# Reading a nanobody interface with the ribonuclease P protein

The target is the protein component of ribonuclease P from Clostridia, part of the enzyme that trims the 5′ ends of precursor tRNAs. The binding site covers one face of its β-sheet, with neighbouring helices and loops, and mixes aromatic, polar and basic side chains.

Target sequence: MRYGVLCENHLYNKVFSARKKAGGKTVVVYYLKDLKANKLRKANPMKEKINRMGISVSKKNGGAVKRNRAKRIIREAYRQIESERPLKKGNLIVILAREGIGGAKMQDVKRDLFRSFERLELFL

Starting nanobody (VHH): QVQLVESGGALVQPGGSLRLSCAASGFISDYVIMRWYRQAPGKEREWVAFILAFLDRTSYEDSVKGRFTISRDDARNTVYLQMNSLKPEDTAVYYCAKEPGGGNYGDDESWGQGTQVTVSS

Predicted starting complex, target first:
């Protein structure tokens, strides 16, 4: 698994502004092509592009224990999908936890995430 | 299909203030991004602001930062745009837009009819 963590608030806003989304009951995926990563690849072809991924949860998803569980199962689903089927590189990806994640198992999240990546054409 | 109706547009002097409203005909989930756009005569429609209420997150186009505030009242199914320190270049028809609800990639936003804001002395 190789992805960077998306930390910058202004990049989350850029991803949300791009209006490229897909989702299901448990998650919604937003993405945006990472122009900085593409620029570095052109300037230095030896440098490998990566995706940067962020997870958004809210107090509406529940208390800290529930929010941390949501993050954990989203990360695990992402890792499993990435290991099973390669993703296009050089994207910013934000995964928003929806209300339905509270009653979901990791496999439910994986199913929603996989379908979302298919709809967004994020697989190689 | 949720309908959106903008209101509150008026003729104001430079430096003045207005509050625009966008009333929705039905429930809009707080997971759905709501946006304001504007279009001046002879120009392309431009993005102004968005709100994603679930995350308590807002964002603004650079020329309106610090002057405009987007907000949402879920009990009234209404989105607002508070516009302060208005300038003549803010003159436009202002549109409220709702992003598609489901996970459908590429779906178009739903739009209201727009409300005219004119800033002139």
């Amino acid at each position: 698994m190789r992805y960077g963590v998306l930390c910058e608030n202004h990049l989350y806003n850029k991803v949300f502004s791009a209006r490229k989304k897909a989702g299901g009951k448990t998650v919604v995926v937003y993405y945006l092509k990472d122009l900085k990563a593409n620029k570095l690849r052109k300037a230095n072809p030896m440098k490998e592009k990566i995706n940067r991924m962020g997870i958004s949860v809210s107090k509406k998803n529940g208390g800290a224990v529930k929010r941390n569980r949501a993050k954990r199962i989203i990360r695990e689903a992402y890792r499993q999908i990435e290991s099973e089927r390669p993703l296009k590189k050089g994207n910013l990806i934000v995964i928003l936890a929806r209300e339905g994640i509270g009653g979901a198992k990791m496999q439910d999240v994986k199913r929603d995430l996989f379908r979302s990546f298919e709809r967004l054409e994020l697989f190689l | 299909q949720v309908q959106l109706v903008e209101s509150g547009g008026a003729l104001v002097q430079p430096g003045g203030s207005l509050r625009l409203s966008c009333a929705a005909s039905g429930f809009i989930s707080d997971y759905v991004i709501m946006r304001w756009y504007r279009q001046a005569p002879g120009k392309e429609r431009e993005w102004v602001a968005f709100i994603l209420a679930f995350l308590d997150r807002t964002s603004y186009e650079d020329s309106v930062k610090g002057r405009f505030t987007i907000s949402r009242d879920d009990a009234r199914n209404t989105v607002y745009l508070q516009m302060n320190s208005l300038k003549p270049e803010d003159t436009a028809v202002y549109y409220c837009a709702k992003e598609p609800g489901g996970g459908n990639y590429g779906d178009d936003e739903s739009w209201g009819q727009g409300t005219q804001v004119t800033v002139s002395s």

All structures and outcomes here come from computational prediction and assessment of the interface, not from measurement. Residues are numbered sequentially along each chain, without an antibody numbering scheme. Each round makes replacements in the incumbent, the best design so far, and is compared with it.

## CDR3 and CDR2 across the sheet and helix

Round 1. The binder's Glu99, in CDR3, lies against the target's Lys21, forms a salt bridge with it and hydrogen-bonds to Tyr30. What does E99D do?

Prediction: The variant is predicted to bind worse, and the starting design stays. No reliable pose emerges, so its contacts are unknown. Aspartate keeps the charge but is one methylene shorter, which may matter in this version of the interface.

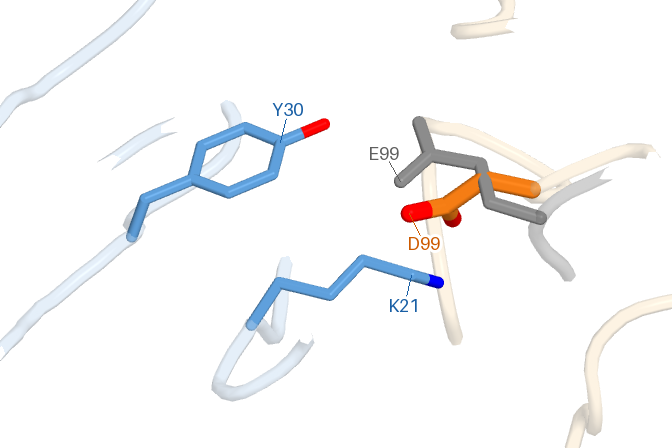
E99D beside target Lys21 and Tyr30, with the old side chain gray, the new one orange and target residues blue. In every panel, a dashed line is a polar contact in that particular model; only those that persist from model to model count as bonds in the text.

Round 2. Phe50 in CDR2 rests on the target's Asn13 and Phe16, while Gly103 in CDR3 grazes target Lys21, Ala22 and Arg119. How do F50Y and G103E fare together?

Prediction: The predicted effect is negative, and neither is kept. Again the binder cannot be placed with confidence. The added hydroxyl might crowd the helix, or glutamate might restrict a flexible loop, but the pair cannot be separated.

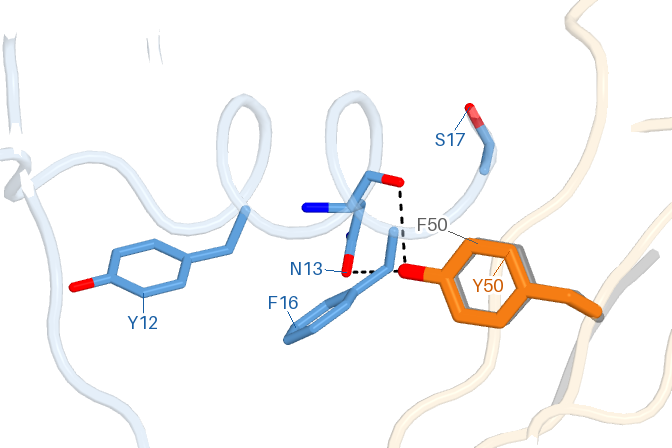
F50Y with target Tyr12, Asn13, Phe16 and Ser17.

Round 3. Phe54 in CDR2 contacts the target's Ser58, Lys60, Asn61 and Leu96, and its backbone hydrogen-bonds to Ser58. Gly101 in CDR3 only brushes target Lys21. What follows from F54A with G101D?

Prediction: Predicted affinity is much higher, and this variant becomes the incumbent. Ala54 gives up the ring's packing but keeps the backbone bond, and Asp101 just reaches target Arg98. The binder's Tyr31 gains contacts with target Ser58 and Asn61, while its Arg35 no longer sits close to the like-charged target Arg19. Removing the ring may let the binder settle more comfortably, and aspartate may suit the basic surroundings, though neither replacement is tested alone.

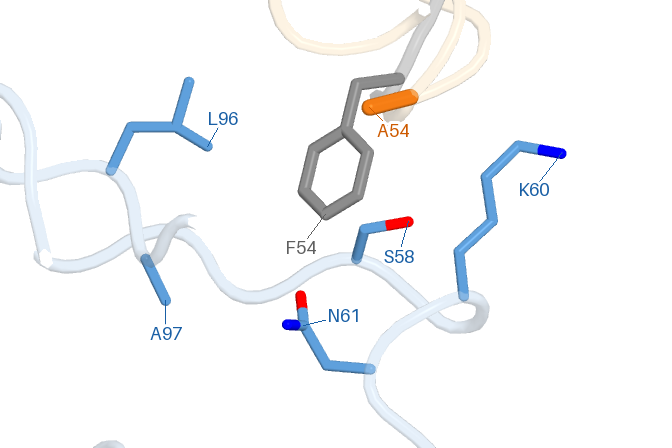
F54A with target Ser58, Lys60, Asn61 and Leu96.

## Around the target's Phe16, Arg19 and Lys21

Round 4. Arg35 in CDR1 hydrogen-bonds to the backbone of the target's Phe16 and Ala18. The binder's Phe50 covers target Asn13, Phe16 and Ser17. What happens with R35L and F50H?

Prediction: This pair is predicted to bind far worse and is dropped. Leu35 touches target Arg19, but its side chain cannot donate hydrogen bonds. His50 retains only the Ser17 contact. Either loss could loosen the hold on the end of the target helix, and a new salt bridge from binder Asp101 to target Arg98 does not make up for it.

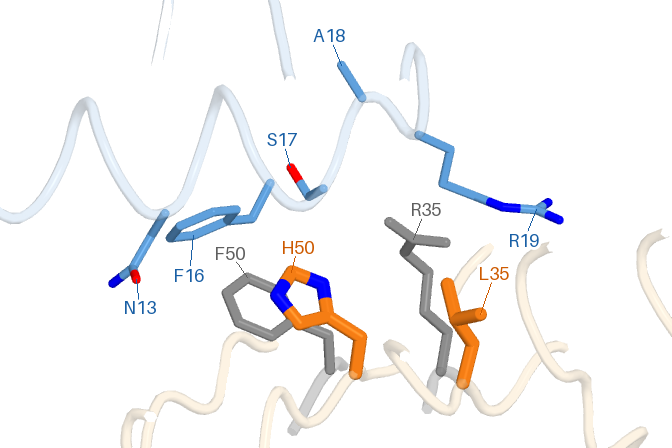
F50H and R35L with target Asn13, Phe16, Ser17, Ala18 and Arg19.

Round 5. In the incumbent, the binder's Glu99 leans on both Lys21 and Tyr30 of the target, with its salt bridge and hydrogen bond intact. What does E99D do in this setting?

Prediction: Predicted affinity is about the same, so the incumbent keeps Glu99. Asp99 holds the Lys21 salt bridge but loses Tyr30, while binder Arg35 gains a bond to the backbone of target Ser17. The contrast with round 1 suggests that the cost of a shorter side chain depends on how well the rest of the interface is seated.

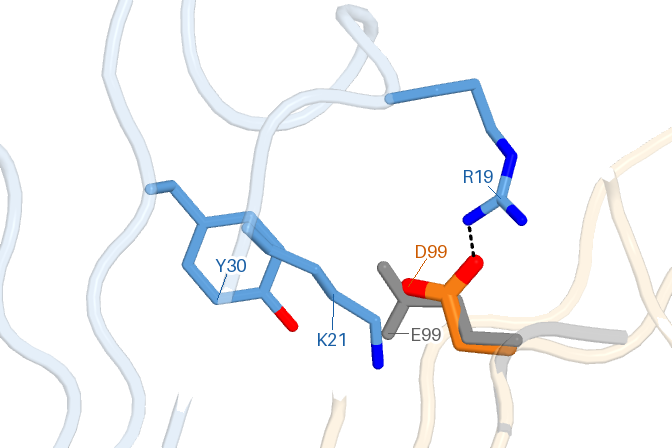
E99D with target Arg19, Lys21 and Tyr30.

Round 6. Glu109 in CDR3 forms a salt bridge with the target's Arg19. What is the effect of E109L?

Prediction: The predicted effect is positive, and Leu109 is carried forward. Leucine lies against Arg19, and binder Arg35 adds a hydrogen bond to the backbone of target Ser17. Arginine offers a hydrocarbon stem as well as a charge, and covering it may be worth more here than a salt bridge that competes with water.

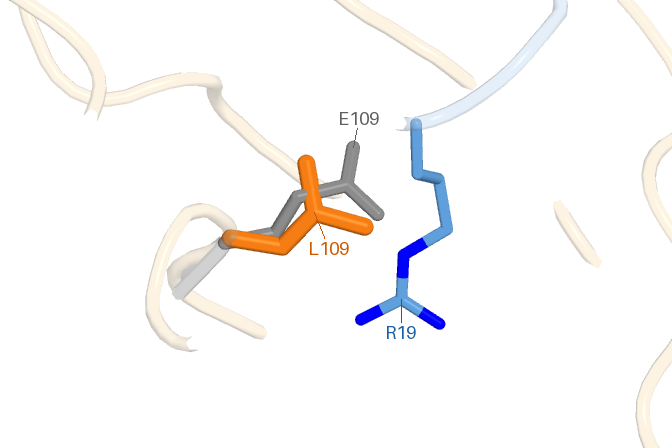
E109L beside target Arg19.

Round 7. The binder's Arg35 now bonds to the backbone of target Phe16, Ser17 and Ala18. Gly102 in CDR3 skims the target from Lys21 to Gly24, along with Val28 and Arg98. How does R35Q with G102L compare?

Prediction: Predicted affinity is much lower, and the incumbent stands. Gln35 finds no lasting partner, while Leu102 presses on target Gly24 and Arg98. Glutamine probably lacks the reach to replace arginine's bonds. That fits round 4, although in both rounds a second replacement could share the blame.

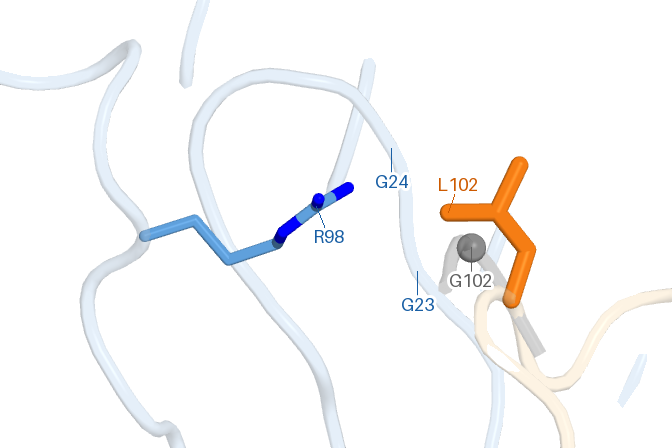
G102L with target Gly23, Gly24 and Arg98.

## CDR2 and CDR1 along the target's Ser56 to Asn61

Round 8. Leu55 in CDR2 nestles among the target's Phe16, Ser56, Ser58 and Leu96. What does L55P do?

Prediction: The predicted effect is strongly negative, so leucine stays. Pro55 touches only Ser56, and binder Arg35 loses its bonds to target Ser17 and Ala18. Proline seems too short to reach the hydrophobic Phe16 and Leu96, and its ring may also distort the loop.

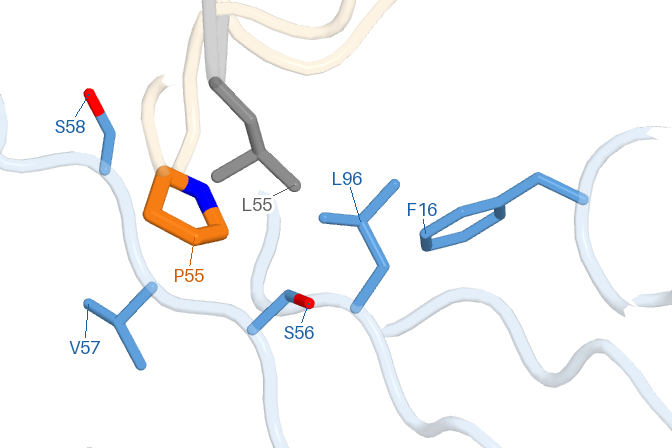
L55P with target Phe16, Ser56, Val57, Ser58 and Leu96.

Round 9. Tyr31 in CDR1 contacts the target's Ser58, Asn61, Ala97, Arg98 and Glu99, with a hydrogen bond to Asn61. Asn104 in CDR3 makes glancing contact with target Lys21 and Arg119. What comes of Y31D and N104D?

Prediction: The variant is predicted to bind better, and both replacements join the incumbent. Asp31 trades the ring's contacts for a salt bridge with Arg98, while Asp104 only lightly meets target Lys21, Ala22 and Gly23. The backbone bond of binder Ala54 moves from target Ser58 to the backbone of Lys59, and binder Leu55 reaches target Val57. Added negative charge plausibly suits this basic surface, but each aspartate's share is unknown.

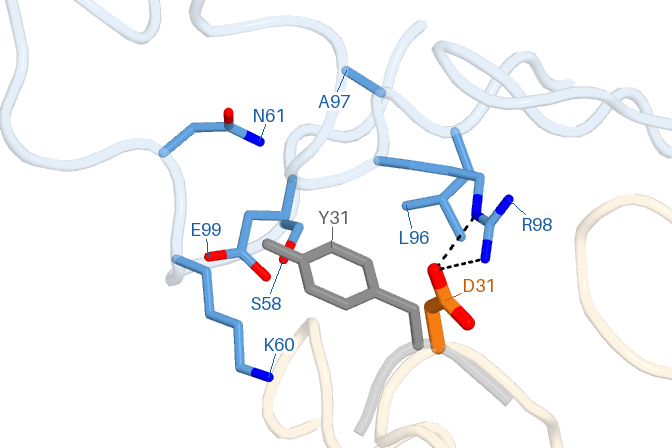
Y31D with target Ser58, Asn61, Ala97, Arg98 and Glu99.

Round 10. The binder's Leu55 now sits against target Phe16, Ser56, Val57 and Leu96, and the binder's Glu99 still engages target Lys21 and Tyr30. What if L55W and E99D are combined?

Prediction: Together they give a much lower predicted affinity and are set aside. Trp55 hydrogen-bonds to Ser56 and contacts target Val57, Ser58 and Leu96, but leaves Phe16. Asp99 keeps the Tyr30 hydrogen bond and loses the Lys21 salt bridge. Binder Ala54 also loses its backbone bond to target Lys59. From this round alone, either replacement could be responsible.

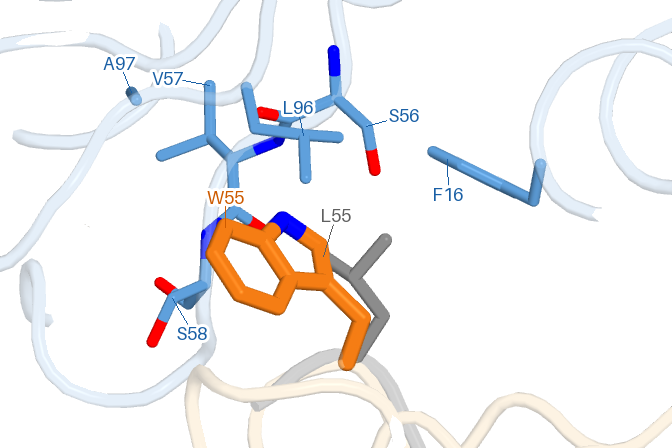
L55W with target Phe16, Ser56, Val57, Ser58 and Leu96.

Round 11. The binder's Ala54 rests on target Ser58 and pairs backbone to backbone with target Lys59. How does A54G fare?

Prediction: Glycine is predicted to bind worse, and alanine remains. Gly54 has only faint contact with Ser58 and Lys59. The methyl group probably supplies some packing and steadies the backbone for its hydrogen bond. Read with round 3, this suggests a place for a small side chain rather than none.

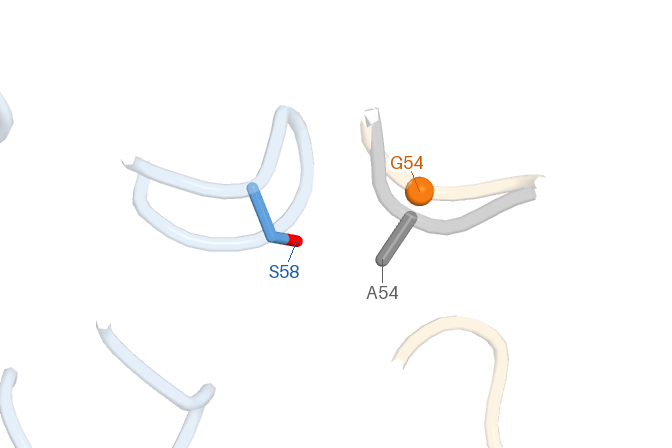
A54G beside target Ser58.

Round 12. The binder's Leu55 still contacts target Phe16, Ser56, Val57 and Leu96. What does L55W do alone?

Prediction: The predicted effect is large and negative, leaving the incumbent in place. Trp55 again bonds to Ser56 and misses Phe16. Binder Ala54 loses its hold on target Ser58 and Lys59, and binder Asp56 loses its salt bridge to Lys59. The bulky indole appears to push CDR2 out of position, which could account for round 10 without E99D.

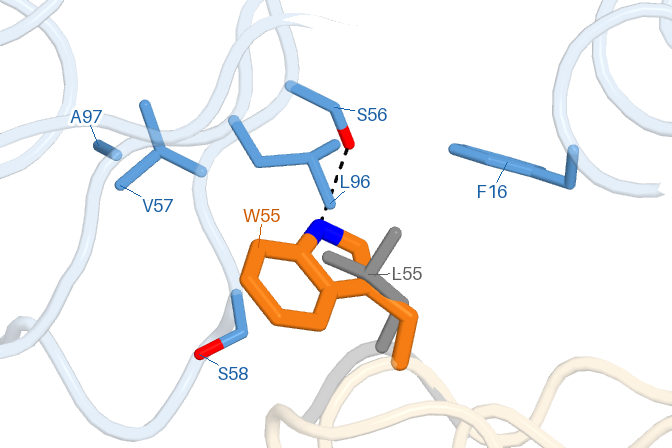
L55W among target Phe16, Ser56, Val57, Ser58, Leu96 and Ala97.

## The target's Lys21 strand and Phe16 patch

Round 13. Gly106 in CDR3 forms a backbone-to-backbone hydrogen bond with the target's Lys21. What is the effect of G106D?

Prediction: Predicted affinity is lower, and glycine is retained. Asp106 touches target Arg19 without forming a salt bridge, and the backbone bond disappears. The binder's Glu99 loses target Tyr30, and its Tyr105 loses target Ala22. Glycine likely allows a close approach to the strand that a side chain disturbs, even one of complementary charge.

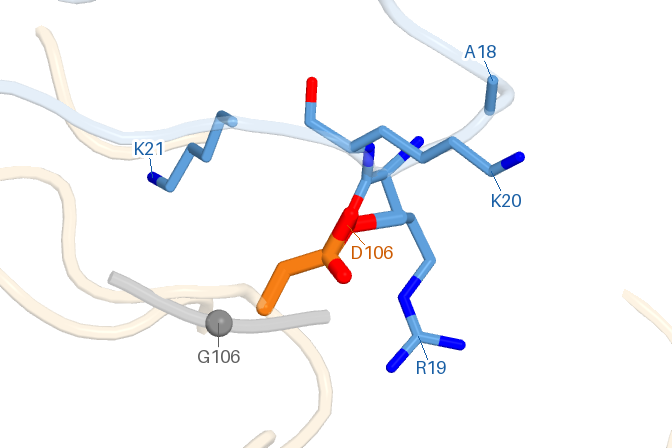
G106D with target Ala18, Arg19, Lys20 and Lys21.

Round 14. The binder's Glu99 bridges to target Lys21 and hydrogen-bonds to Tyr30, while Tyr105 in CDR3 lies on target Ala22, Arg119 and Leu120. What happens with E99V and Y105Q?

Prediction: The variant is predicted to bind much worse and is discarded. It has no trustworthy pose, so no new contacts explain the result. Removing a charge pair and an aromatic surface together may leave CDR3 poorly anchored.

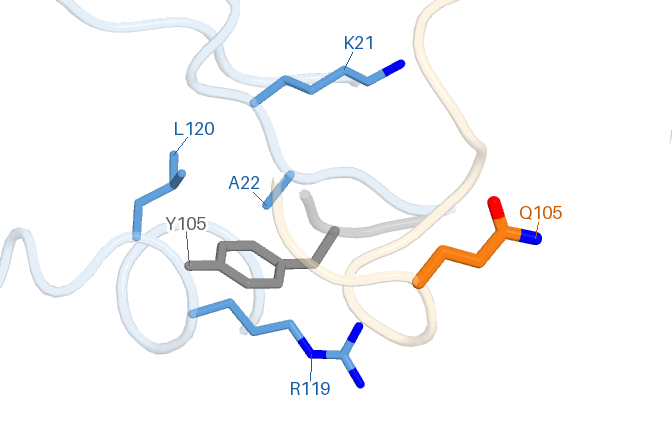
Y105Q laid onto the incumbent's pose, with target Lys21, Ala22, Arg119 and Leu120.

Round 15. In CDR2, Leu55 meets the target's Phe16, Ser56, Val57 and Leu96, and Ser59 touches target Asn13. How do L55I and S59Y compare?

Prediction: The predicted effect is about neutral, and the incumbent is unchanged. Ile55 keeps Phe16 and Ser56 but loses Val57 and Leu96, and Tyr59 still touches Asn13. Elsewhere, binder Arg57 gains target Tyr12, while binder Asp30 loses its salt bridge to target Lys60. Keeping Phe16 may be what separates isoleucine from proline and tryptophan, though the two replacements could also offset each other.

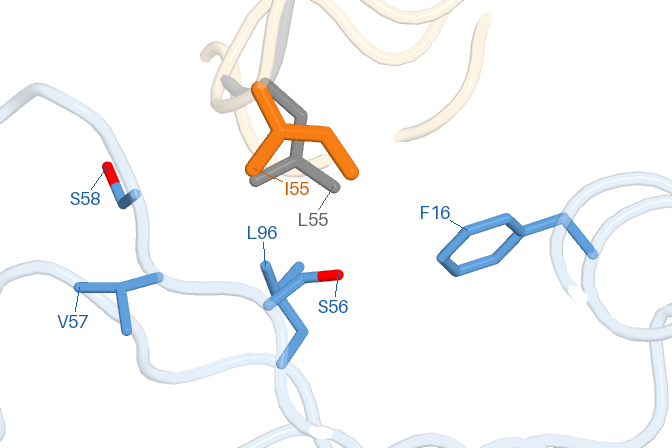
L55I with target Phe16, Ser56, Val57, Ser58 and Leu96.

## The whole interface

The best design is the incumbent from round 9, carrying Y31D, F54A, G101D, N104D and E109L. It is predicted to bind far better than the start, and its interface is modelled with confidence.

Final sequence: QVQLVESGGALVQPGGSLRLSCAASGFISDDVIMRWYRQAPGKEREWVAFILAALDRTSYEDSVKGRFTISRDDARNTVYLQMNSLKPEDTAVYYCAKEPDGGDYGDDLSWGQGTQVTVSS

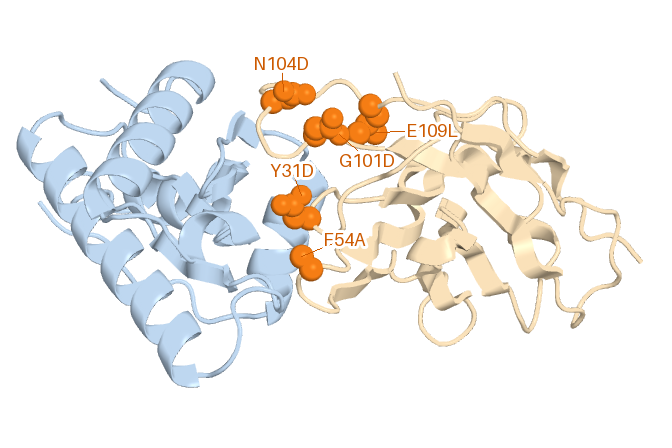
The final complex, with the target pale blue, the binder pale orange and side chains that differ from the start as orange spheres.

The predictions favor hydrophobic cover for the target's Phe16, supplied by the binder's Ile33, Phe50, Leu52 and a medium-sized aliphatic residue at 55. Beside this patch, binder Arg35 bonds to the target backbone, and binder Arg57 to target Asn9 and Asn13. In CDR3, Tyr105 covers target Ala22, Arg119 and Leu120, and leucine is preferred to glutamate at 109, against target Arg19.

They also favor acidic side chains that reach a basic partner: binder Asp30, Asp31, Asp56 and Glu99 pair with target Lys60, Arg98, Lys59 and Lys21, respectively. Where the two backbones meet, small binder residues do best, with alanine at 54 and glycine at 106.

On the binder, the predictions argue against proline or tryptophan at 55, glycine at 54 and aspartate at 106, and show no gain from shortening Glu99. Less certainly, because the evidence comes from paired replacements, they discourage giving up Arg35, Phe50, Tyr105 or the negative charge at 99.